The target was bacterial adenylosuccinate synthetase.

Target sequence: MKAYCTRVGGGPFPTELHDDIGERIRKVGAEFGSVTGRPRRTGWLDLPALRYAVRVNGLDGLAITKLDVLTGLEEIKVCVAYDTPSGRTTDFPHDDLERAVPVYKSLPGWKQDLASARSLDELPAECRDYLRFIETEAECRAVLVSVGSRREETIVLDDPFLR

Starting binder: LKGVRIVRFSPDLLAIFDEDGNLLAMLDRDDLEEYYEDILEITPEELREYLEERGYDDASDEVIEILMRFIRSQ

All the structures and binding changes described here were predicted by computer, and none was measured.

The first design combined F9L and S10G in the binder's first strand. F9 had rested against the target's G61, L62, A63, V143 and L144, while S10 had no consistent contact. The pair was predicted to be helpful and became the parent sequence. L9 kept those neighbors and added a backbone hydrogen bond with target A63, G10 grazed target L59 and G61, and binder R8 began contacting target N57, L59 and D60. Smaller side chains may have let the strand settle closer.

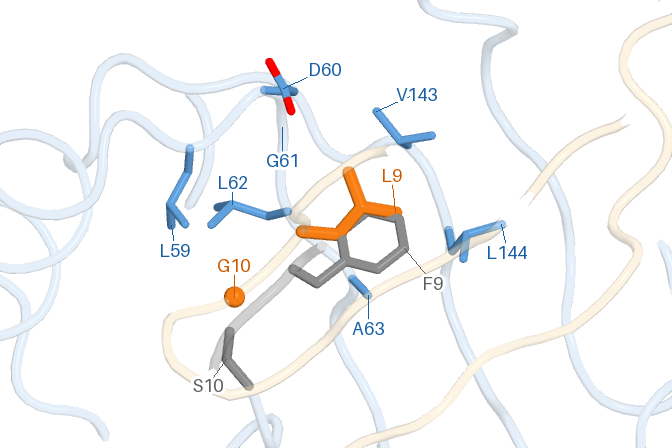
F9L and S10G beside target L59 to A63, V143 and L144, with old side chains in gray, new ones in orange and target residues in blue. Each close-up shows one of several predicted models, with close polar atoms joined by dashes; the text counts only contacts that most of the models share.

Next came R8H with L9H. R8 had hydrogen-bonded to target N57 and D60 and leaned on L59, and L9 had occupied the patch around A63. The result was a large predicted loss, and the parent sequence stayed. The binder could not be placed reliably. A polar ring probably suited the greasy site at position 9 poorly, although either edit could have been responsible.

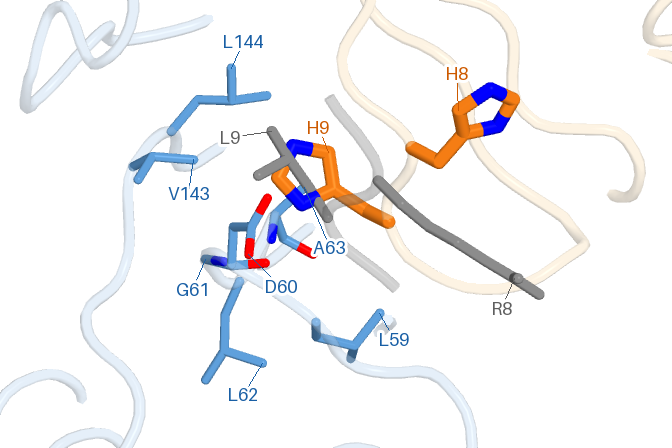
R8H and L9H near target L59 to A63, V143 and L144.

E34D shortened an acid in the binder's first helix. E34 had formed a salt bridge with target K66 and backbone hydrogen bonds with S34, but lay near the like-charged E31. The edit was predicted to be harmless and was not adopted. D34 paired with target R40 instead, apparently trading one salt bridge for a comparable one.

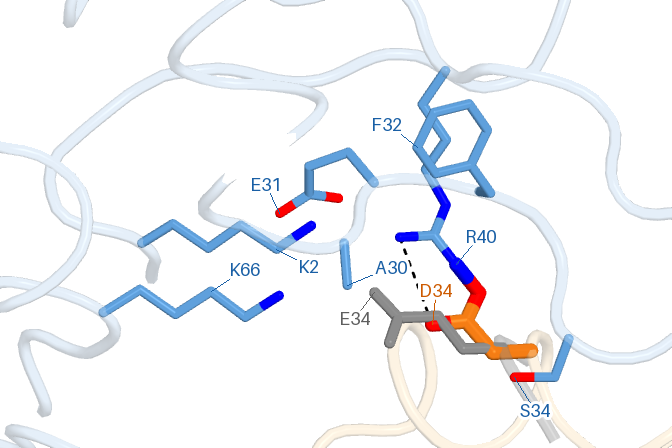
E34D among target E31, S34, R40 and K66.

R54I altered the second helix, where R54 had a backbone hydrogen bond with target R151. It was predicted to destabilize the complex and was dropped. That bond survived, but binder L23 slid from target L144 and T154 to V156, which binder F17 no longer reached. The cost may therefore have come indirectly, through shifted packing.

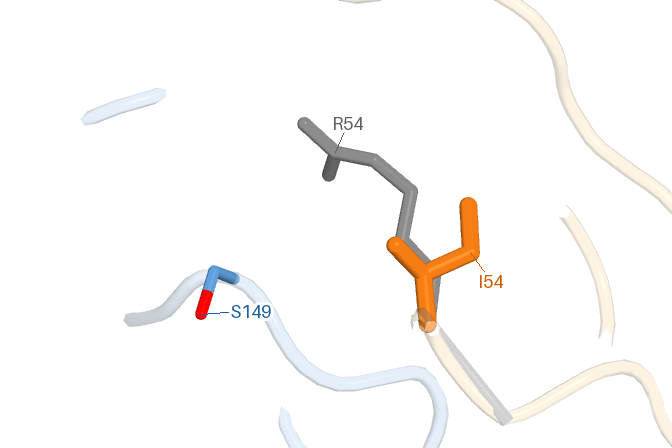
R54I near target S149.

E37Y replaced a loop residue that had only brushed target V35. The predicted effect was neutral, so the parent sequence stood. Tyrosine made the same glancing contact, suggesting that the ring found little to cover.

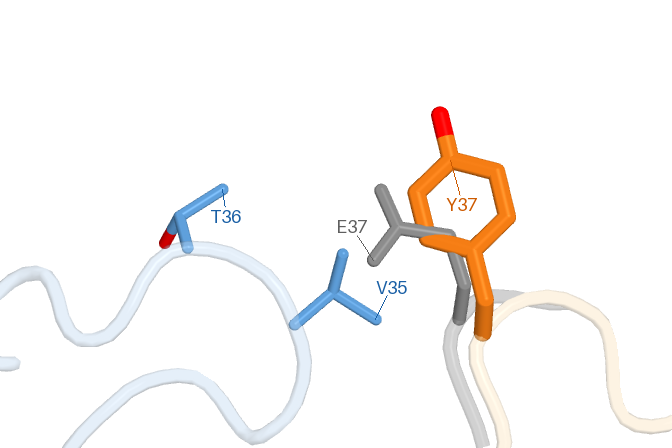
E37Y next to target V35 and T36.

E34M returned to the acid that sat between target K66 and E31. It was expected to enhance affinity and was carried forward. Methionine kept the backbone bonds to target S34, and binder F17 picked up target F161. Removing the repulsion from E31 plausibly outweighed losing the salt bridge.

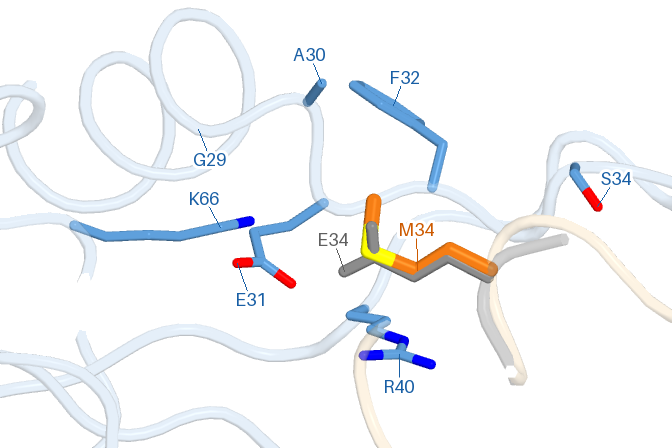
E34M with target E31, F32, S34, R40 and K66.

G10S restored the starting serine where glycine had lightly touched target L59 and G61. The predicted effect was negative, and glycine stayed. Serine reached target M1 and hydrogen-bonded to its backbone, but binder R8 lost one bond to target D60. Even a small side chain seemed to disturb the strand pairing, which implied that S10G had contributed to the first gain.

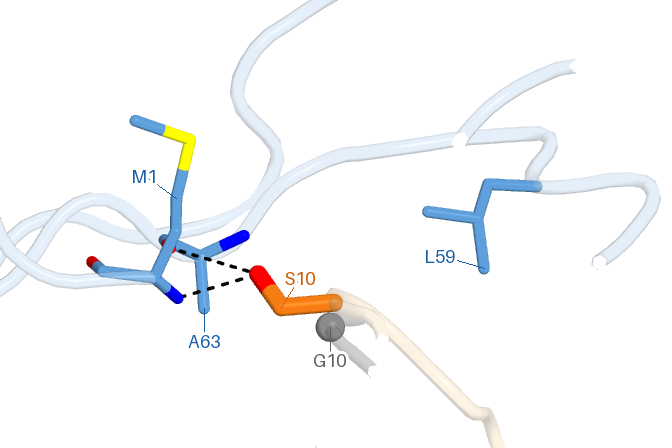
G10S near target M1, L59 and A63.

D30E lengthened a helix residue that had salt bridges with target K2 and R40. No real change was predicted, and the edit was set aside. E30 lost both bridges while retaining a backbone hydrogen bond to R40, so those charge pairs probably added little.

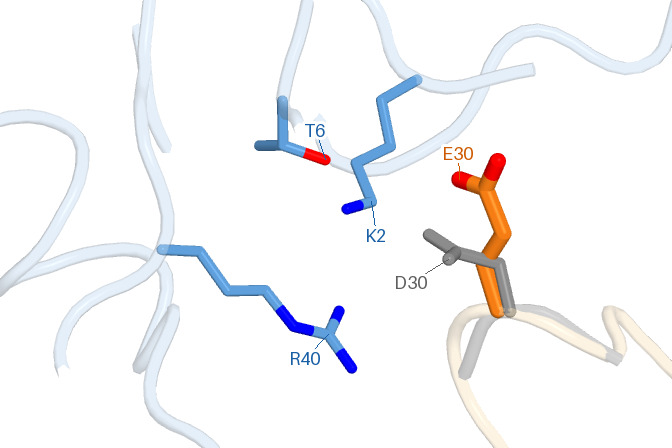
D30E beside target K2, T6 and R40.

Y35D put an acid where tyrosine had skimmed target S34. It was predicted to be harmless but was not kept. D35 hydrogen-bonded to S34 and binder M34 settled against target E31, F32 and R40, while binder M26 left target T154. These shifts may have cancelled out.

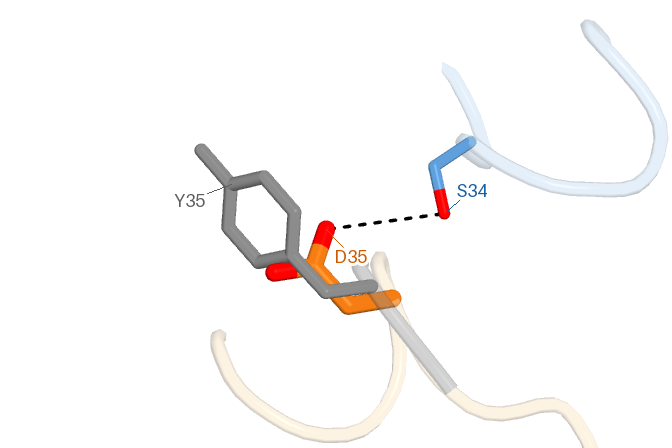
Y35D next to target S34.

L9P was paired with M26Q. L9 had filled the patch around target A63 and bonded to its backbone, and M26, in the third strand, had lain on target L144 and T154. The pair was predicted to be severely harmful and was discarded. No trustworthy bound arrangement emerged. Proline lacks the backbone NH used in strand pairing and glutamine made a hydrophobic contact polar, so both were plausible causes.

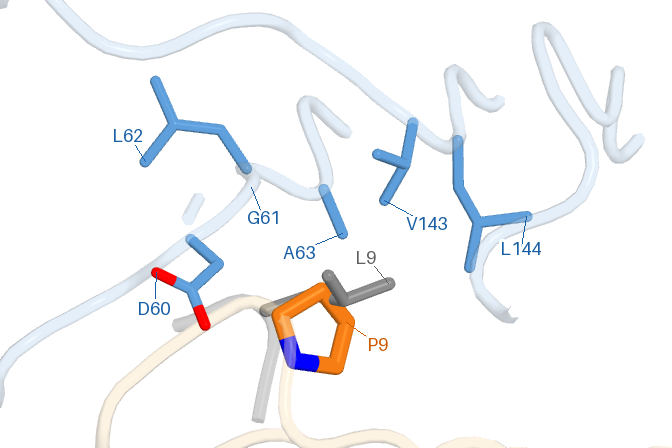
L9P against target D60 to A63, V143 and L144.

A15Y enlarged a second-strand residue that had just reached target L144. It was expected to reduce affinity sharply, leaving the parent sequence in place. The binder's position became uncertain, most likely because tyrosine had no room there. A faint contact did not necessarily mean spare space.

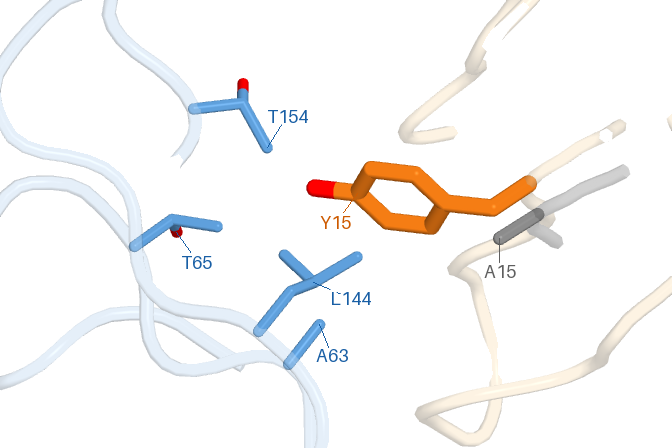
A15Y among target A63, T65, L144 and T154.

G10Q and E33D changed two lightly engaged residues, G10 near target L59 and G61, and E33 near target S34 and R40. This was a large predicted loss, and neither edit was retained. D33 behaved much like E33. Q10 hydrogen-bonded to the backbone of target M1 and A63, but binder R8 lost its bonds to target D60 and binder L9 came off target L62. The loosened strand made glutamine the likelier cause.

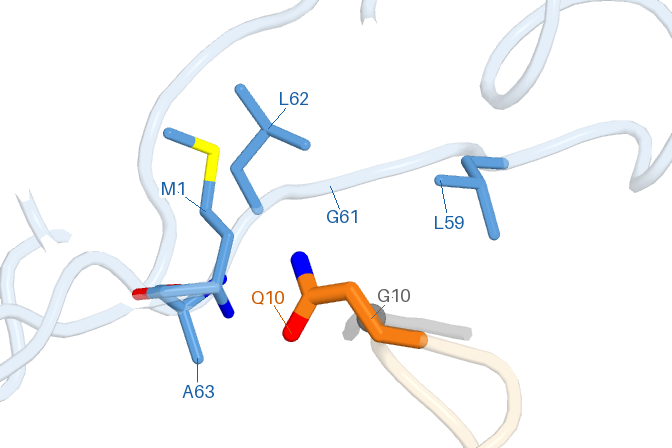
G10Q beside target M1 and L59 to A63.

E33N came with G55S. E33 had grazed target S34 and R40, and G55, in a loop, had grazed target R150 and R151. The predicted effect was negligible, and the parent sequence remained. Both new residues stayed at the fringe, and contacts gained elsewhere perhaps offset those lost.

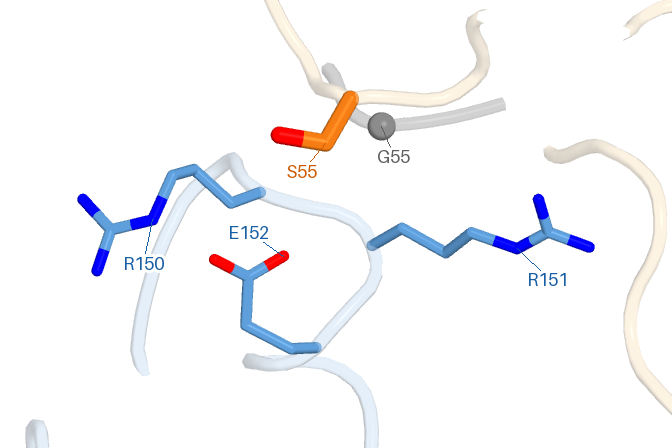
G55S near target R150, R151 and E152.

E37F tried another ring at the loop position, which by then rested on target V35. Predicted binding was essentially unchanged, and the edit was left out. F37 also lay on V35, and binder M34 gained target F32 and R40. As with tyrosine, an aromatic side chain appeared to offer no advantage.

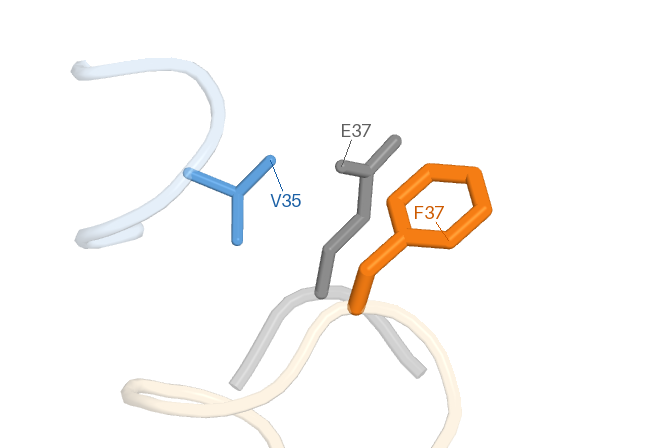
E37F against target V35.

R5Q was combined with G10Q. R5 had leaned on target F161, and G10 had sat at the edge of target L59 and G61. The design was predicted to destabilize the complex greatly and was rejected. Q5 still touched F161, whereas Q10 again reached target M1 and A63, and binder V7 and R8 both lost hold of target D60. Glutamine was never tested alone, but the repeated pattern, together with G10S, pointed to position 10.

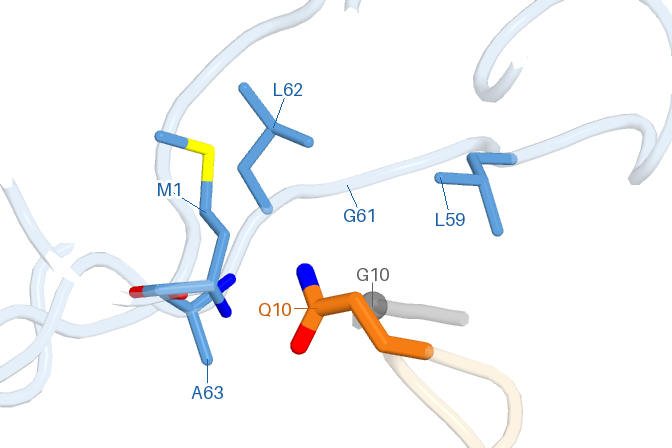
G10Q with target M1 and L59 to A63.

Y56Q removed a loop aromatic that had lain against target R151. The predicted effect was strongly negative, so tyrosine stayed. Glutamine still touched R151, but binder L23 lost its backbone hydrogen bond to that residue, and contacts with target D60 and T154 also slipped. A flat ring can stack on arginine, and it may have held R151 in place for its other partners.

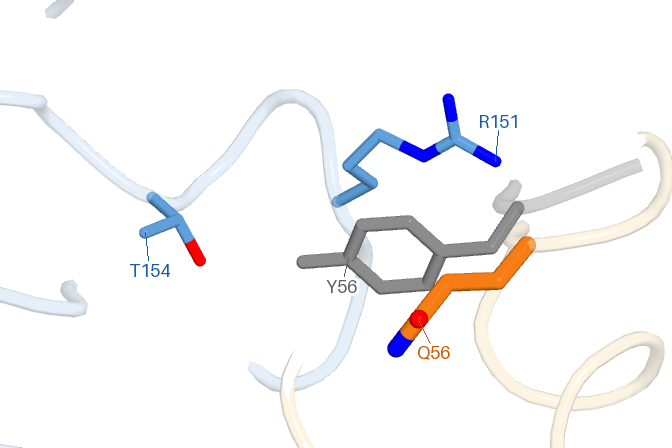
Y56Q near target R151 and T154.

R8L and Y35E followed. R8 had contacted target N57, L59 and D60, while Y35 had hardly touched target S34. Together they gave a predicted gain and formed the new parent sequence. L8 gave up the N57 hydrogen bond but kept L59 and the backbone bonds to D60. E35 stayed peripheral, and binder M34 nestled against target E31, F32 and R40. Similar packing had accompanied the neutral Y35D, so the contacts did not explain the gain.

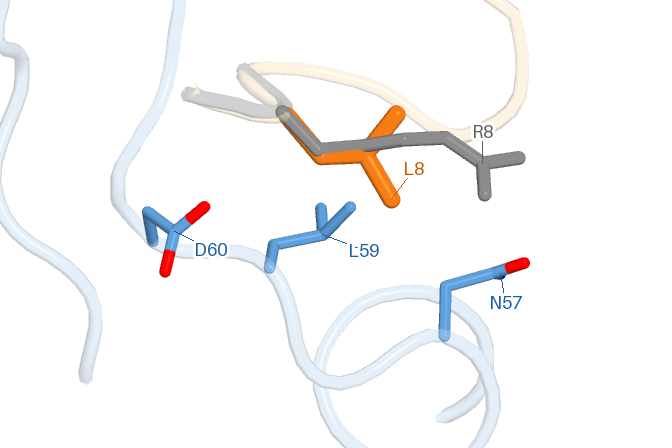
R8L beside target N57, L59 and D60.

V7L extended a first-strand residue that had touched target D60. It was predicted to stabilize the complex and joined the parent sequence. Leucine reached target P160 as well, and binder L9 gained contact with D60. The longer hydrophobic side chain probably filled a gap that valine had left.

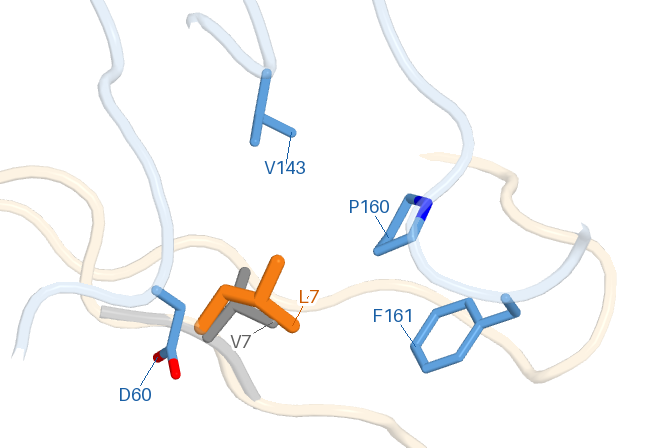
V7L among target D60, V143, P160 and F161.

L8R was tested with A25G. L8 had rested on target L59 and bonded to D60, and A25 had no lasting target contact. The pair was predicted to be harmless and was not adopted. R8 regained target N57 and kept the D60 bonds, G25 remained out of contact, and binder F17 lost target F161. Position 8 seemed to accept either residue, which cautioned against crediting R8L alone for the earlier gain.

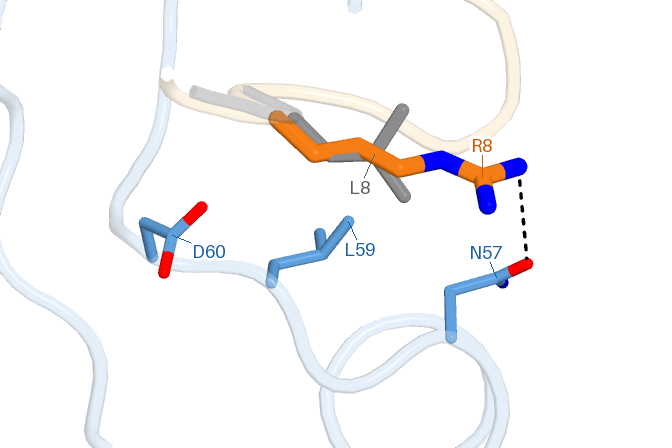
L8R near target N57, L59 and D60.

The best design overall carried V7L, R8L, F9L, S10G, E34M and Y35E. It had a confidently modelled interface and was predicted to bind far better than the starting binder.

Final binder: LKGVRILLLGPDLLAIFDEDGNLLAMLDRDDLEMEYEDILEITPEELREYLEERGYDDASDEVIEILMRFIRSQ

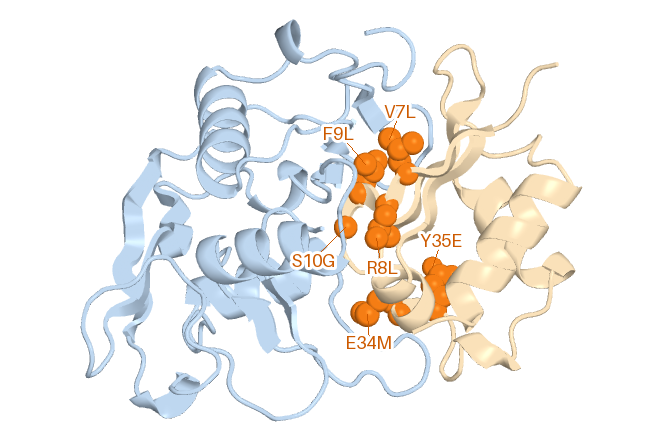
The final complex, with the target in pale blue, the binder in pale orange and the side chains that differed from the start as orange spheres.

For this target, the predictions favored a binder strand pairing closely with the target backbone at D60 and A63. That meant leucine at 7 to reach target P160, leucine or arginine at 8, leucine at 9 on the hydrophobic patch, and glycine at 10. Binder F17, L23 and M26 extended the modelled hydrophobic surface across target L144, T154, V156 and F161. The predictions also preferred methionine to an acid at 34, near target E31, and favored keeping R54 and the ring of Y56 beside target R151. Binder positions 30, 33, 35, 37 and 55 looked tolerant.

They argued against serine or glutamine at 10, bulk at 15, isoleucine at 54, glutamine at 56 and, on evidence from paired edits only, histidine or proline at 9. New side-chain hydrogen bonds did not make up for disturbing the strand's backbone bonds.